Designing a nanobody against a staphylococcal YolD-like protein

The target, a YolD-like family protein from Staphylococcus (possibly a single domain), has this sequence: MKQFEANQHKIDRPDLSEDQIIEINHMLHFKISKNENAKISYWRSGYIHTIEGYITSINTFNNELTISNERQSDRLTIGLNELYAVE

The binder, a nanobody, starts with this sequence: EVQLVESGGGQVETGGSLRLSCQASGSTSLILRMAWFRQRPGKEREFVATIESGDGSTTYGSSVKGRFTISRDNAKSTVYLQMNSLKPEDTAVYYCYARLILLESWGQGTQVTVSS

Modelled complex:
């Protein structure tokens, strides 16, 4: 129990530098244009989460992107303001 | 990053026309859409027109539809706003806007004054 509590410490939304935001923007464009698998790290509810998949849509009006597995049977919507890194 | 520079503003009589230009520089291939907004005296900044970089589709604010036309020249990374049948209520500072995936950029604005 104590190790779970220490490992589950919530963090505030990380402040990304201008260079980090520019890099994420370029990586998203690259992954979409090449239709390549992307590894997305995002902040949600105090934790950094990671998911791998293909970006199927980006909606800049709702500030969301959707990532799915290759068969599109599982989908996750991530807020653009939740993004931490794209690899 | 994208930098935007507006030009073409000025003073014109009611019923006249002006053409605004906005030249983009920097990472212009990453722009998803460009738009014009305006800020009339004493009012908040309001939407005027937008053009999507992909399919070139356009949308207009209700107060300018039929009178204003947004267009682009991709070779020059430039967006235009043709303003016809101008009215005194079109007097405003006009701002160019560009949206990328995570970033947006604004120009410094160009003044349009429509005299009675």
């Amino acid at each position: 129990m104590k190790q779970f509590e220490a490992n589950q410490h919530k963090i505030d939304r990380p402040d990304l530098s201008e260079d980090q935001i520019i890099e994420i923007n370029h990586m998203l464009h690259f992954k979409i244009s090449k239709n390549e698998n992307a590894k997305i790290s995002y902040w949600r509810s105090g934790y950094i989460h990671t998911i791998e998949g293909y970006i199927t849509s980006i909606n800049t009006f709702n500030n969301e992107l959707t990532i799915s597995n290759e068969r599109q049977s599982d989908r996750l919507t991530i807020g653009l303001n939740e993004l931490y890194a794209v690899e | 990053e994208v930098q935007l520079v507006e030009s073409g503003g000025g003073q014109v009589e009611t019923g006249g026309s002006l053409r605004l230009s906005c030249q983009a520089s920097g990472s212009t291939s990453l722009i998803l859409r460009m738009a014009w907004f305006r800020q009339r005296p004493g009012k908040e900044r309001e939407f005027v027109a937008t053009i999507e970089s992909g399919d070139g589709s356009t949308t207009y604010g209700s107060s300018v539809k039929g009178r204003f036309t947004i267009s682009r020249d991709n070779a020059k990374s430039t967006v235009y706003l043709q303003m016809n049948s101008l009215k005194p209520e079109d007097t405003a500072v006009y701002y160019c806007y560009a949206r990328l995936i995570l970033l947006e950029s604004w120009g410094q604005g160009t003044q349009v004054t429509v005299s009675s």

The site combines a helical stretch of the target, from Ile21 to His29, with nearby Leu80 and Leu83 and a strand and loop from Ile58 to Phe61. In the binder's CDR3 loop, Ile101, Leu102 and Leu103 cover the aliphatic side chains there, and Arg99 meets target Thr60 and Asn63. In CDR1, Leu30 lies against target His26 and His29, and Arg33 reaches Thr60 and Phe61. Residues are numbered sequentially, without an antibody scheme. All structures and binding effects here are computed, and none has been tested experimentally.

What happens to predicted affinity when p.Leu30Gly/p.Arg33Lys/p.Arg99Lys is introduced into the binder? It falls, and no reliable pose emerges. Glycine removes the side chain that touched target His26 and His29, while the lysines keep arginine's charge but lack its flat, hydrogen-bonding guanidinium group. Any of these losses could matter, and the starting design stays.

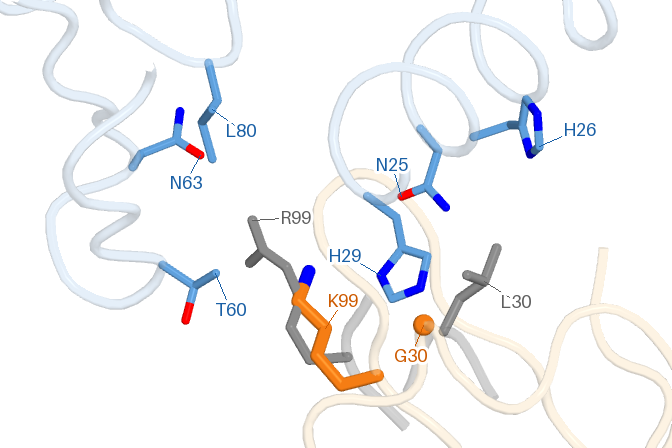
The p.Leu30Gly and p.Arg99Lys edits near target His26, His29, Thr60 and Asn63, with old side chains gray, new ones orange and target residues blue. Only one of the repeated predictions is pictured each time, with dashes for its possible hydrogen bonds; some don't hold up in repeat predictions, and the text doesn't count them.

Does p.Ile101Leu improve complementarity with the target? No, predicted binding worsens sharply. Binder Ile101 sits against target Leu28, Ile58 and Leu80, with a backbone hydrogen bond to Asn25, but the variant cannot be placed with confidence. Leucine is equally large and branches farther from the backbone, so shape may matter here, at least with these neighbors.

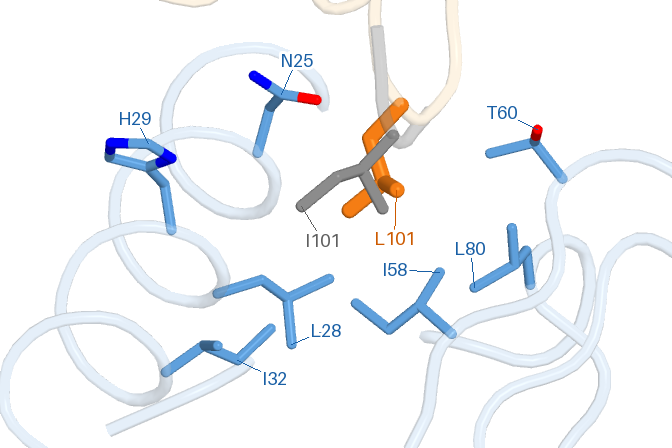
The p.Ile101Leu edit among target Asn25, Leu28, Ile58 and Leu80.

Is the p.Arg33Tyr variant predicted to be the better binder? No, it is predicted to be worse. Binder Arg33 hydrogen-bonds to target Thr60 and leans on Phe61, whereas the tyrosine variant has no dependable pose. A rigid ring may fit this spot less readily than a flexible chain.

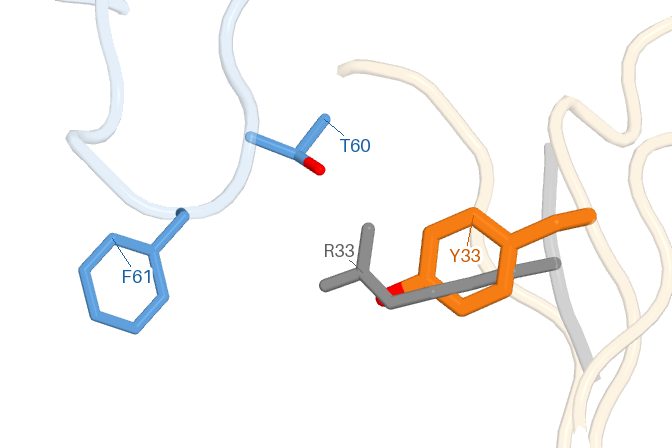
The p.Arg33Tyr edit beside target Thr60 and Phe61.

If you tried p.Leu30Thr, what outcome would you anticipate? The prediction is an improvement. The smaller, more polar threonine keeps contact with target His29 but lets go of His26. Elsewhere, binder Leu103 gains contact with target Asn25, and binder Arg99 loses its hydrogen bond to Asn63. This exchange does not clearly explain the gain, but the variant becomes the best design so far.

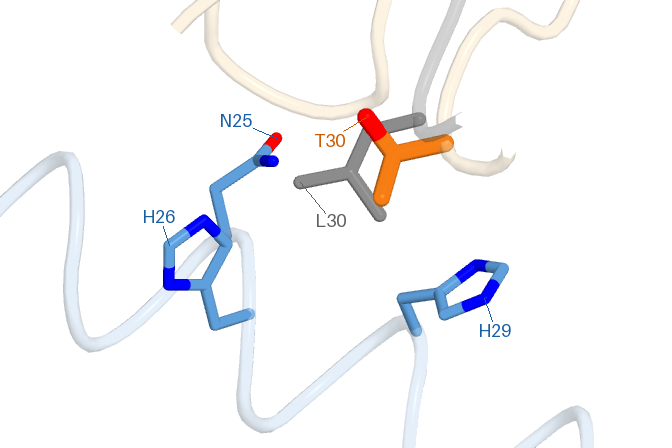
The p.Leu30Thr edit near target Asn25, His26 and His29.

What would you expect if p.Ile101Val were applied next? Expect much weaker binding, with no trustworthy modeled pose. Valine keeps isoleucine's branching but is one carbon shorter. In the present arrangement, it may fill the space between target Leu28, Ile58 and Leu80 too loosely.

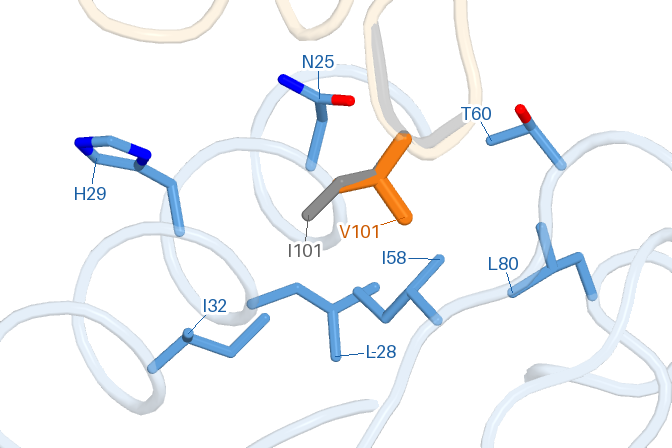
The p.Ile101Val edit among target Asn25, Leu28, Ile58 and Leu80.

Is binding preserved in the p.Leu100His variant? No, it is predicted to be reduced. Binder Leu100 rests on target Asn25, whereas histidine only grazes Asn25 and Thr60. Binder Arg99 regains its hydrogen bond to target Asn63, but that apparently does not make up for the looser packing.

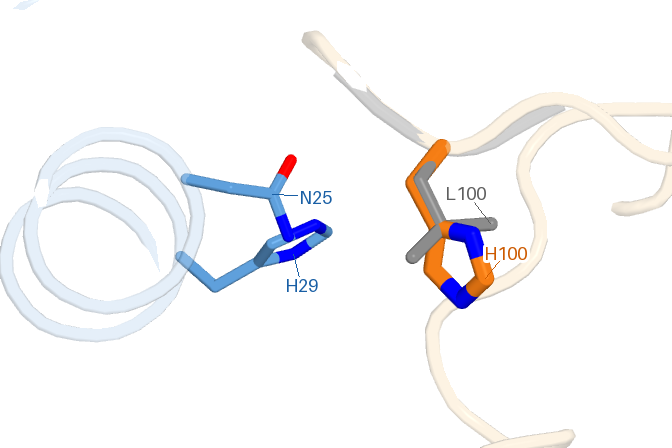
The p.Leu100His edit near target Asn25 and His29.

What happens to modeled affinity when p.Ser29Phe is introduced? It falls. Binder Ser29 hardly reaches target His29, and phenylalanine packs against it, so the contacts do not account for the decline. The best design so far still carries only p.Leu30Thr.

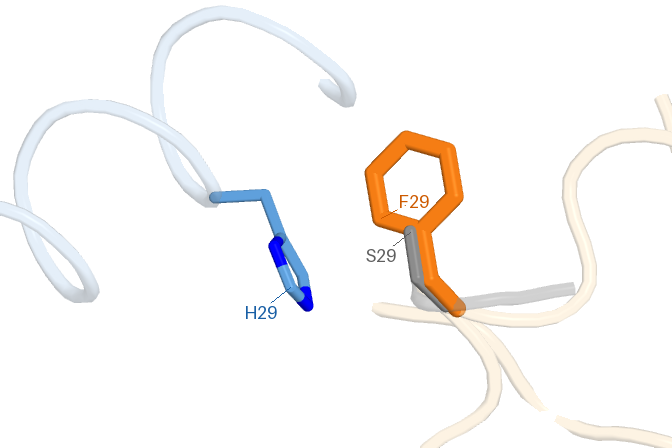
The p.Ser29Phe edit beside target His29.

Does p.Ser27Asp/p.Ile101Leu/p.Leu102Ile improve the fit to the target? No, computed binding worsens. Binder Asp27 makes no lasting contact where serine brushed target His26. Binder Leu101 trades target Leu80 for His29, and binder Ile102 loses Leu28 and Leu83, though both keep their backbone bonds to Asn25. Binder Thr30 also leaves target His29. Binder Arg99 and Leu103 gain hydrogen bonds, but poorer coverage of the target's leucines may outweigh them. Leucine at binder position 101 does allow a pose in this combination.

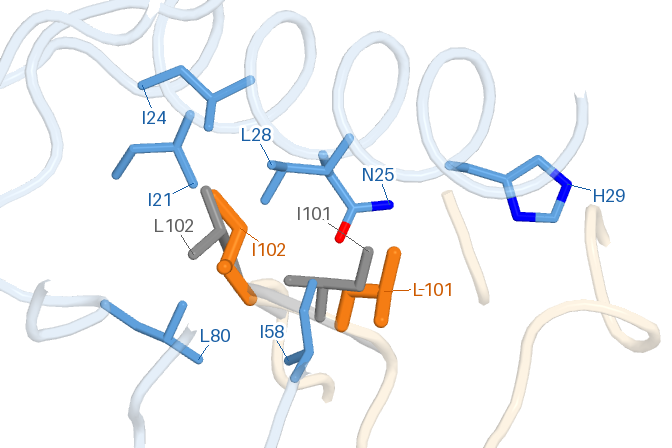
The p.Ile101Leu and p.Leu102Ile edits near target Ile21, Ile24, Asn25, Leu28 and Leu80.

Is p.Arg33Gln/p.Glu52Gln/p.Ile101Leu predicted to make the better binder? No, it is predicted to be far worse, and its placement is uncertain. The glutamines remove two binder charges near target Phe61, which Arg33 packs against and Glu52, in CDR2, only skims. The leucine edit was already costly alone, so the glutamines cannot be judged separately.

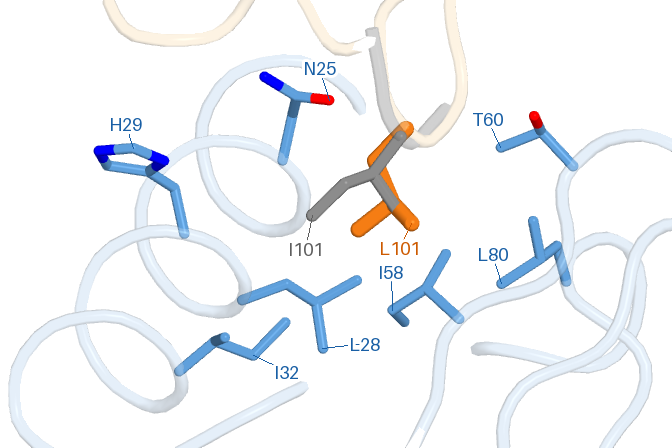
The p.Ile101Leu edit, with the variant laid onto the earlier pose, near target Leu28, Ile58 and Leu80.

What outcome would you anticipate from p.Thr30Ile/p.Arg33Pro/p.Arg99Tyr? A steep predicted decline, without a credible pose. Isoleucine removes a hydroxyl beside target His29, and both binder arginines that touch target Thr60 are replaced. Proline also restricts the backbone and cannot donate a hydrogen bond, which may disturb CDR1, though no single cause can be identified.

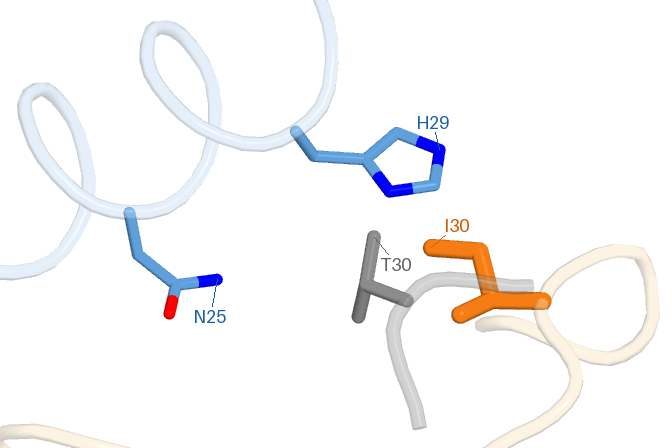
The p.Thr30Ile edit, with the variant laid onto the earlier pose, near target Asn25 and His29.

What would you expect from p.Arg99Ser on its own? Much weaker binding is predicted, and the model finds no convincing placement. Binder Arg99 packs against target Thr60, and serine may be too short to supply that contact as the binder currently sits. The best design so far is unchanged.

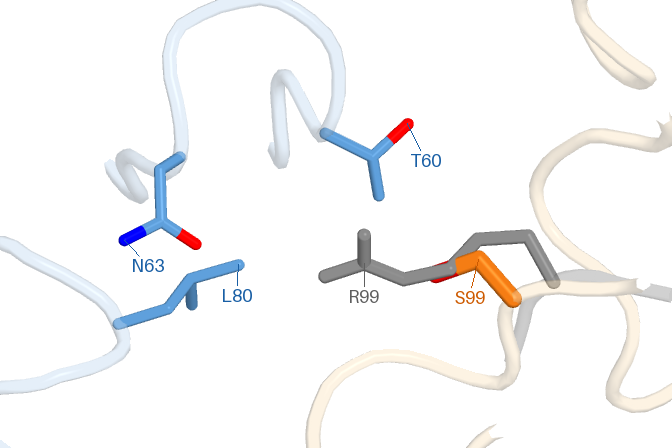
The p.Arg99Ser edit near target Thr60, Asn63 and Leu80.

Is binding preserved in the p.Ser29Phe/p.Arg33Gly/p.Ile101Val variant? It is predicted to be preserved and improved, and the pose shifts. Binder Gly33 now hydrogen-bonds to target Thr60 through its backbone, giving up arginine's packing on Phe61. Binder Val101 leaves target Leu28 and Ile58 for Ile24 and Leu83, keeping Leu80 and the backbone bond to Asn25, while binder Leu102 loses Ile24 and Asn25. Binder Phe29 scarcely touches target His29, but its neighbors Ser27 and Thr30 gain hydrogen bonds to that histidine, and binder Ile31 meets target Asn25.

Two of these edits were unfavorable alone. Removing the long arginine may let CDR1 settle closer, in a pose that suits valine, but glycine is never tested by itself. All three edits are carried forward.

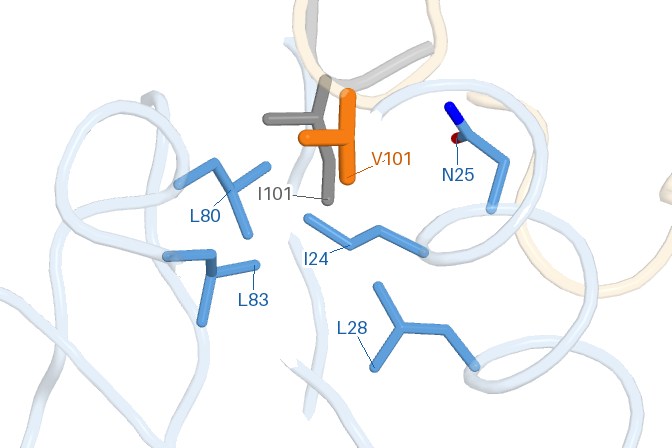
The p.Ile101Val edit, with the old binder laid onto the new pose, near target Ile24, Asn25, Leu80 and Leu83.

What happens to computed affinity when p.Thr30Leu is introduced? It rises. Binder Thr30 hydrogen-bonds to target His29 and Ser33; leucine packs against both and bonds to His29 through its backbone. Binder Gly54 also gains a backbone-to-backbone hydrogen bond with target Ile58. This reverses an earlier favorable edit, which suggests that the shifted pose accommodates the larger, nonpolar side chain better. Leucine is kept.

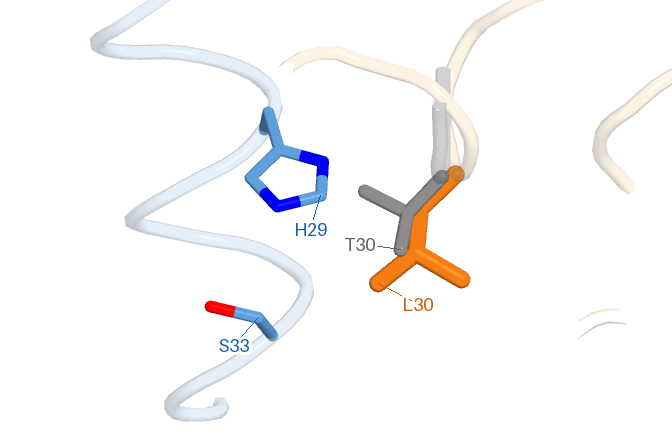
The p.Thr30Leu edit beside target His29 and Ser33.

Does p.Leu30Met/p.Leu100Arg/p.Leu102Phe improve complementarity? No, predicted binding worsens greatly, and no reliable pose remains. The three binder leucines touch target His29 and Ser33, Asn25, and Ile21 and Asn81, respectively. Their replacements bring flexibility, charge and aromatic bulk, any of which might upset the packing.

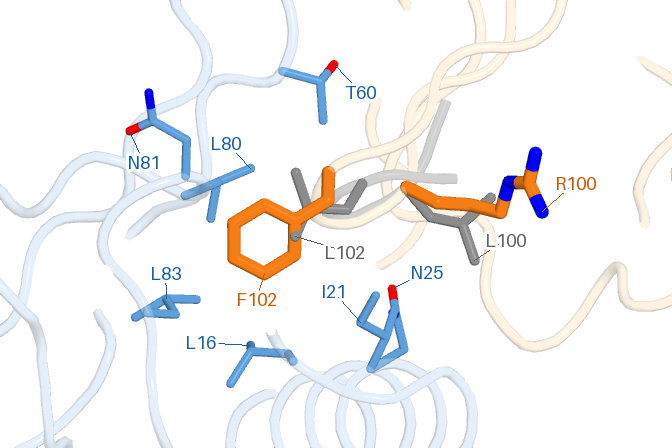
The p.Leu100Arg and p.Leu102Phe edits near target Ile21, Asn25, Leu80 and Asn81.

Is p.Leu32His/p.Met34Phe/p.Arg99Ser predicted to give the better binder? Yes, it is predicted to be better. Binder His32 packs on target Ile58 and Thr60, where leucine only brushed Thr60, while Phe34, like methionine, makes little contact with target Phe61. Binder Ser99 hydrogen-bonds to target Thr60 and keeps arginine's contact with Phe61. Binder Phe29 settles onto target His26 and His29, and Leu30 onto Asn25, as binder Ser27 and Thr28 lose contacts.

Serine was very costly at binder position 99 earlier, so the new pose or the accompanying edits probably make it useful now. The credit cannot be divided, and all three edits are kept.

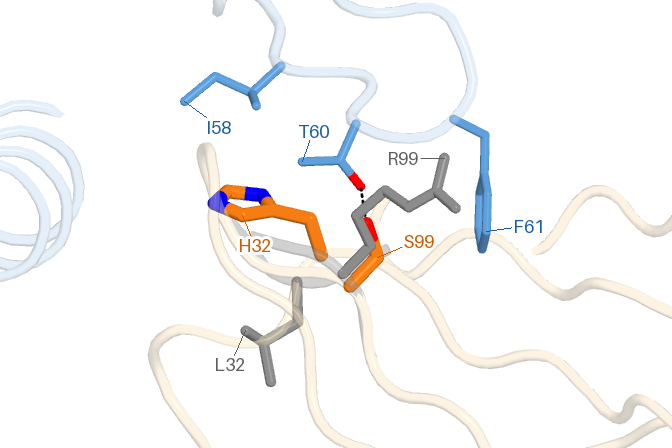
The p.Leu32His and p.Arg99Ser edits near target Ile58, Thr60 and Phe61.

If you tried p.Leu30Tyr/p.Gly33Arg/p.Glu52Arg, what would you anticipate? A large predicted decline, with no dependable pose. Tyrosine adds bulk where binder Leu30 meets target Asn25, His26 and His29. Binder Gly33 lightly touches target Thr60 and Phe61, and Glu52 hydrogen-bonds to Asn59 and packs on Phe61. Two arginines there may crowd the loop and repel each other, though the edits are not tested separately.

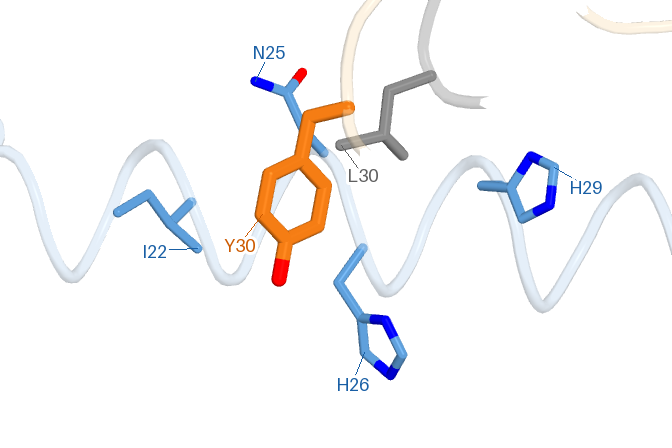
The p.Leu30Tyr edit near target Ile22, Asn25, His26 and His29.

The best design overall carries p.Ser29Phe/p.Leu32His/p.Arg33Gly/p.Met34Phe/p.Arg99Ser/p.Ile101Val, with Leu30 restored. It is predicted to bind far better than the start, through a confidently modeled interface.

Its sequence is: EVQLVESGGGQVETGGSLRLSCQASGSTFLIHGFAWFRQRPGKEREFVATIESGDGSTTYGSSVKGRFTISRDNAKSTVYLQMNSLKPEDTAVYYCYASLVLLESWGQGTQVTVSS

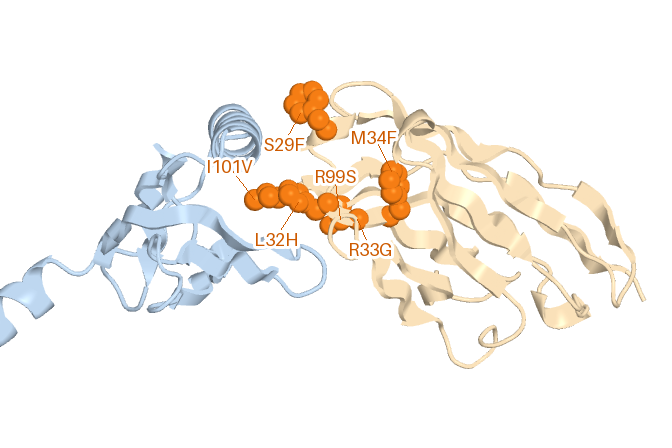
The final complex, with the target pale blue, the binder pale orange and side chains that differ from the start as orange spheres.

Along the target's helix, the predictions favor nonpolar binder side chains. Val101 touches target Leu28 and hydrogen-bonds to Asn25 through its backbone, Leu102 covers Ile21, Leu80 and Asn81, and Leu103 adds contact with Ile21. Binder Phe29 and Leu30 cover target His26 and His29.

Around the target's strand and loop, they favor compact residues and polar partners: binder Gly33, His32 against target Ile58 and Thr60, Ser99 bonded to Thr60, and Glu52 bonded to Asn59. Target Phe61 is enclosed by binder Ala35, Thr50, Glu52, Tyr97 and Ser99.

The predictions disfavor leucine at binder position 101, histidine at 100 and tyrosine at 33, and, with less certainty about the cause, combinations that put aromatic bulk at 30 or 102 or arginine at 52. Above all, they favor these residues as a set, since Phe29, Ser99 and Val101 each lower predicted binding when introduced alone before the pose shifts.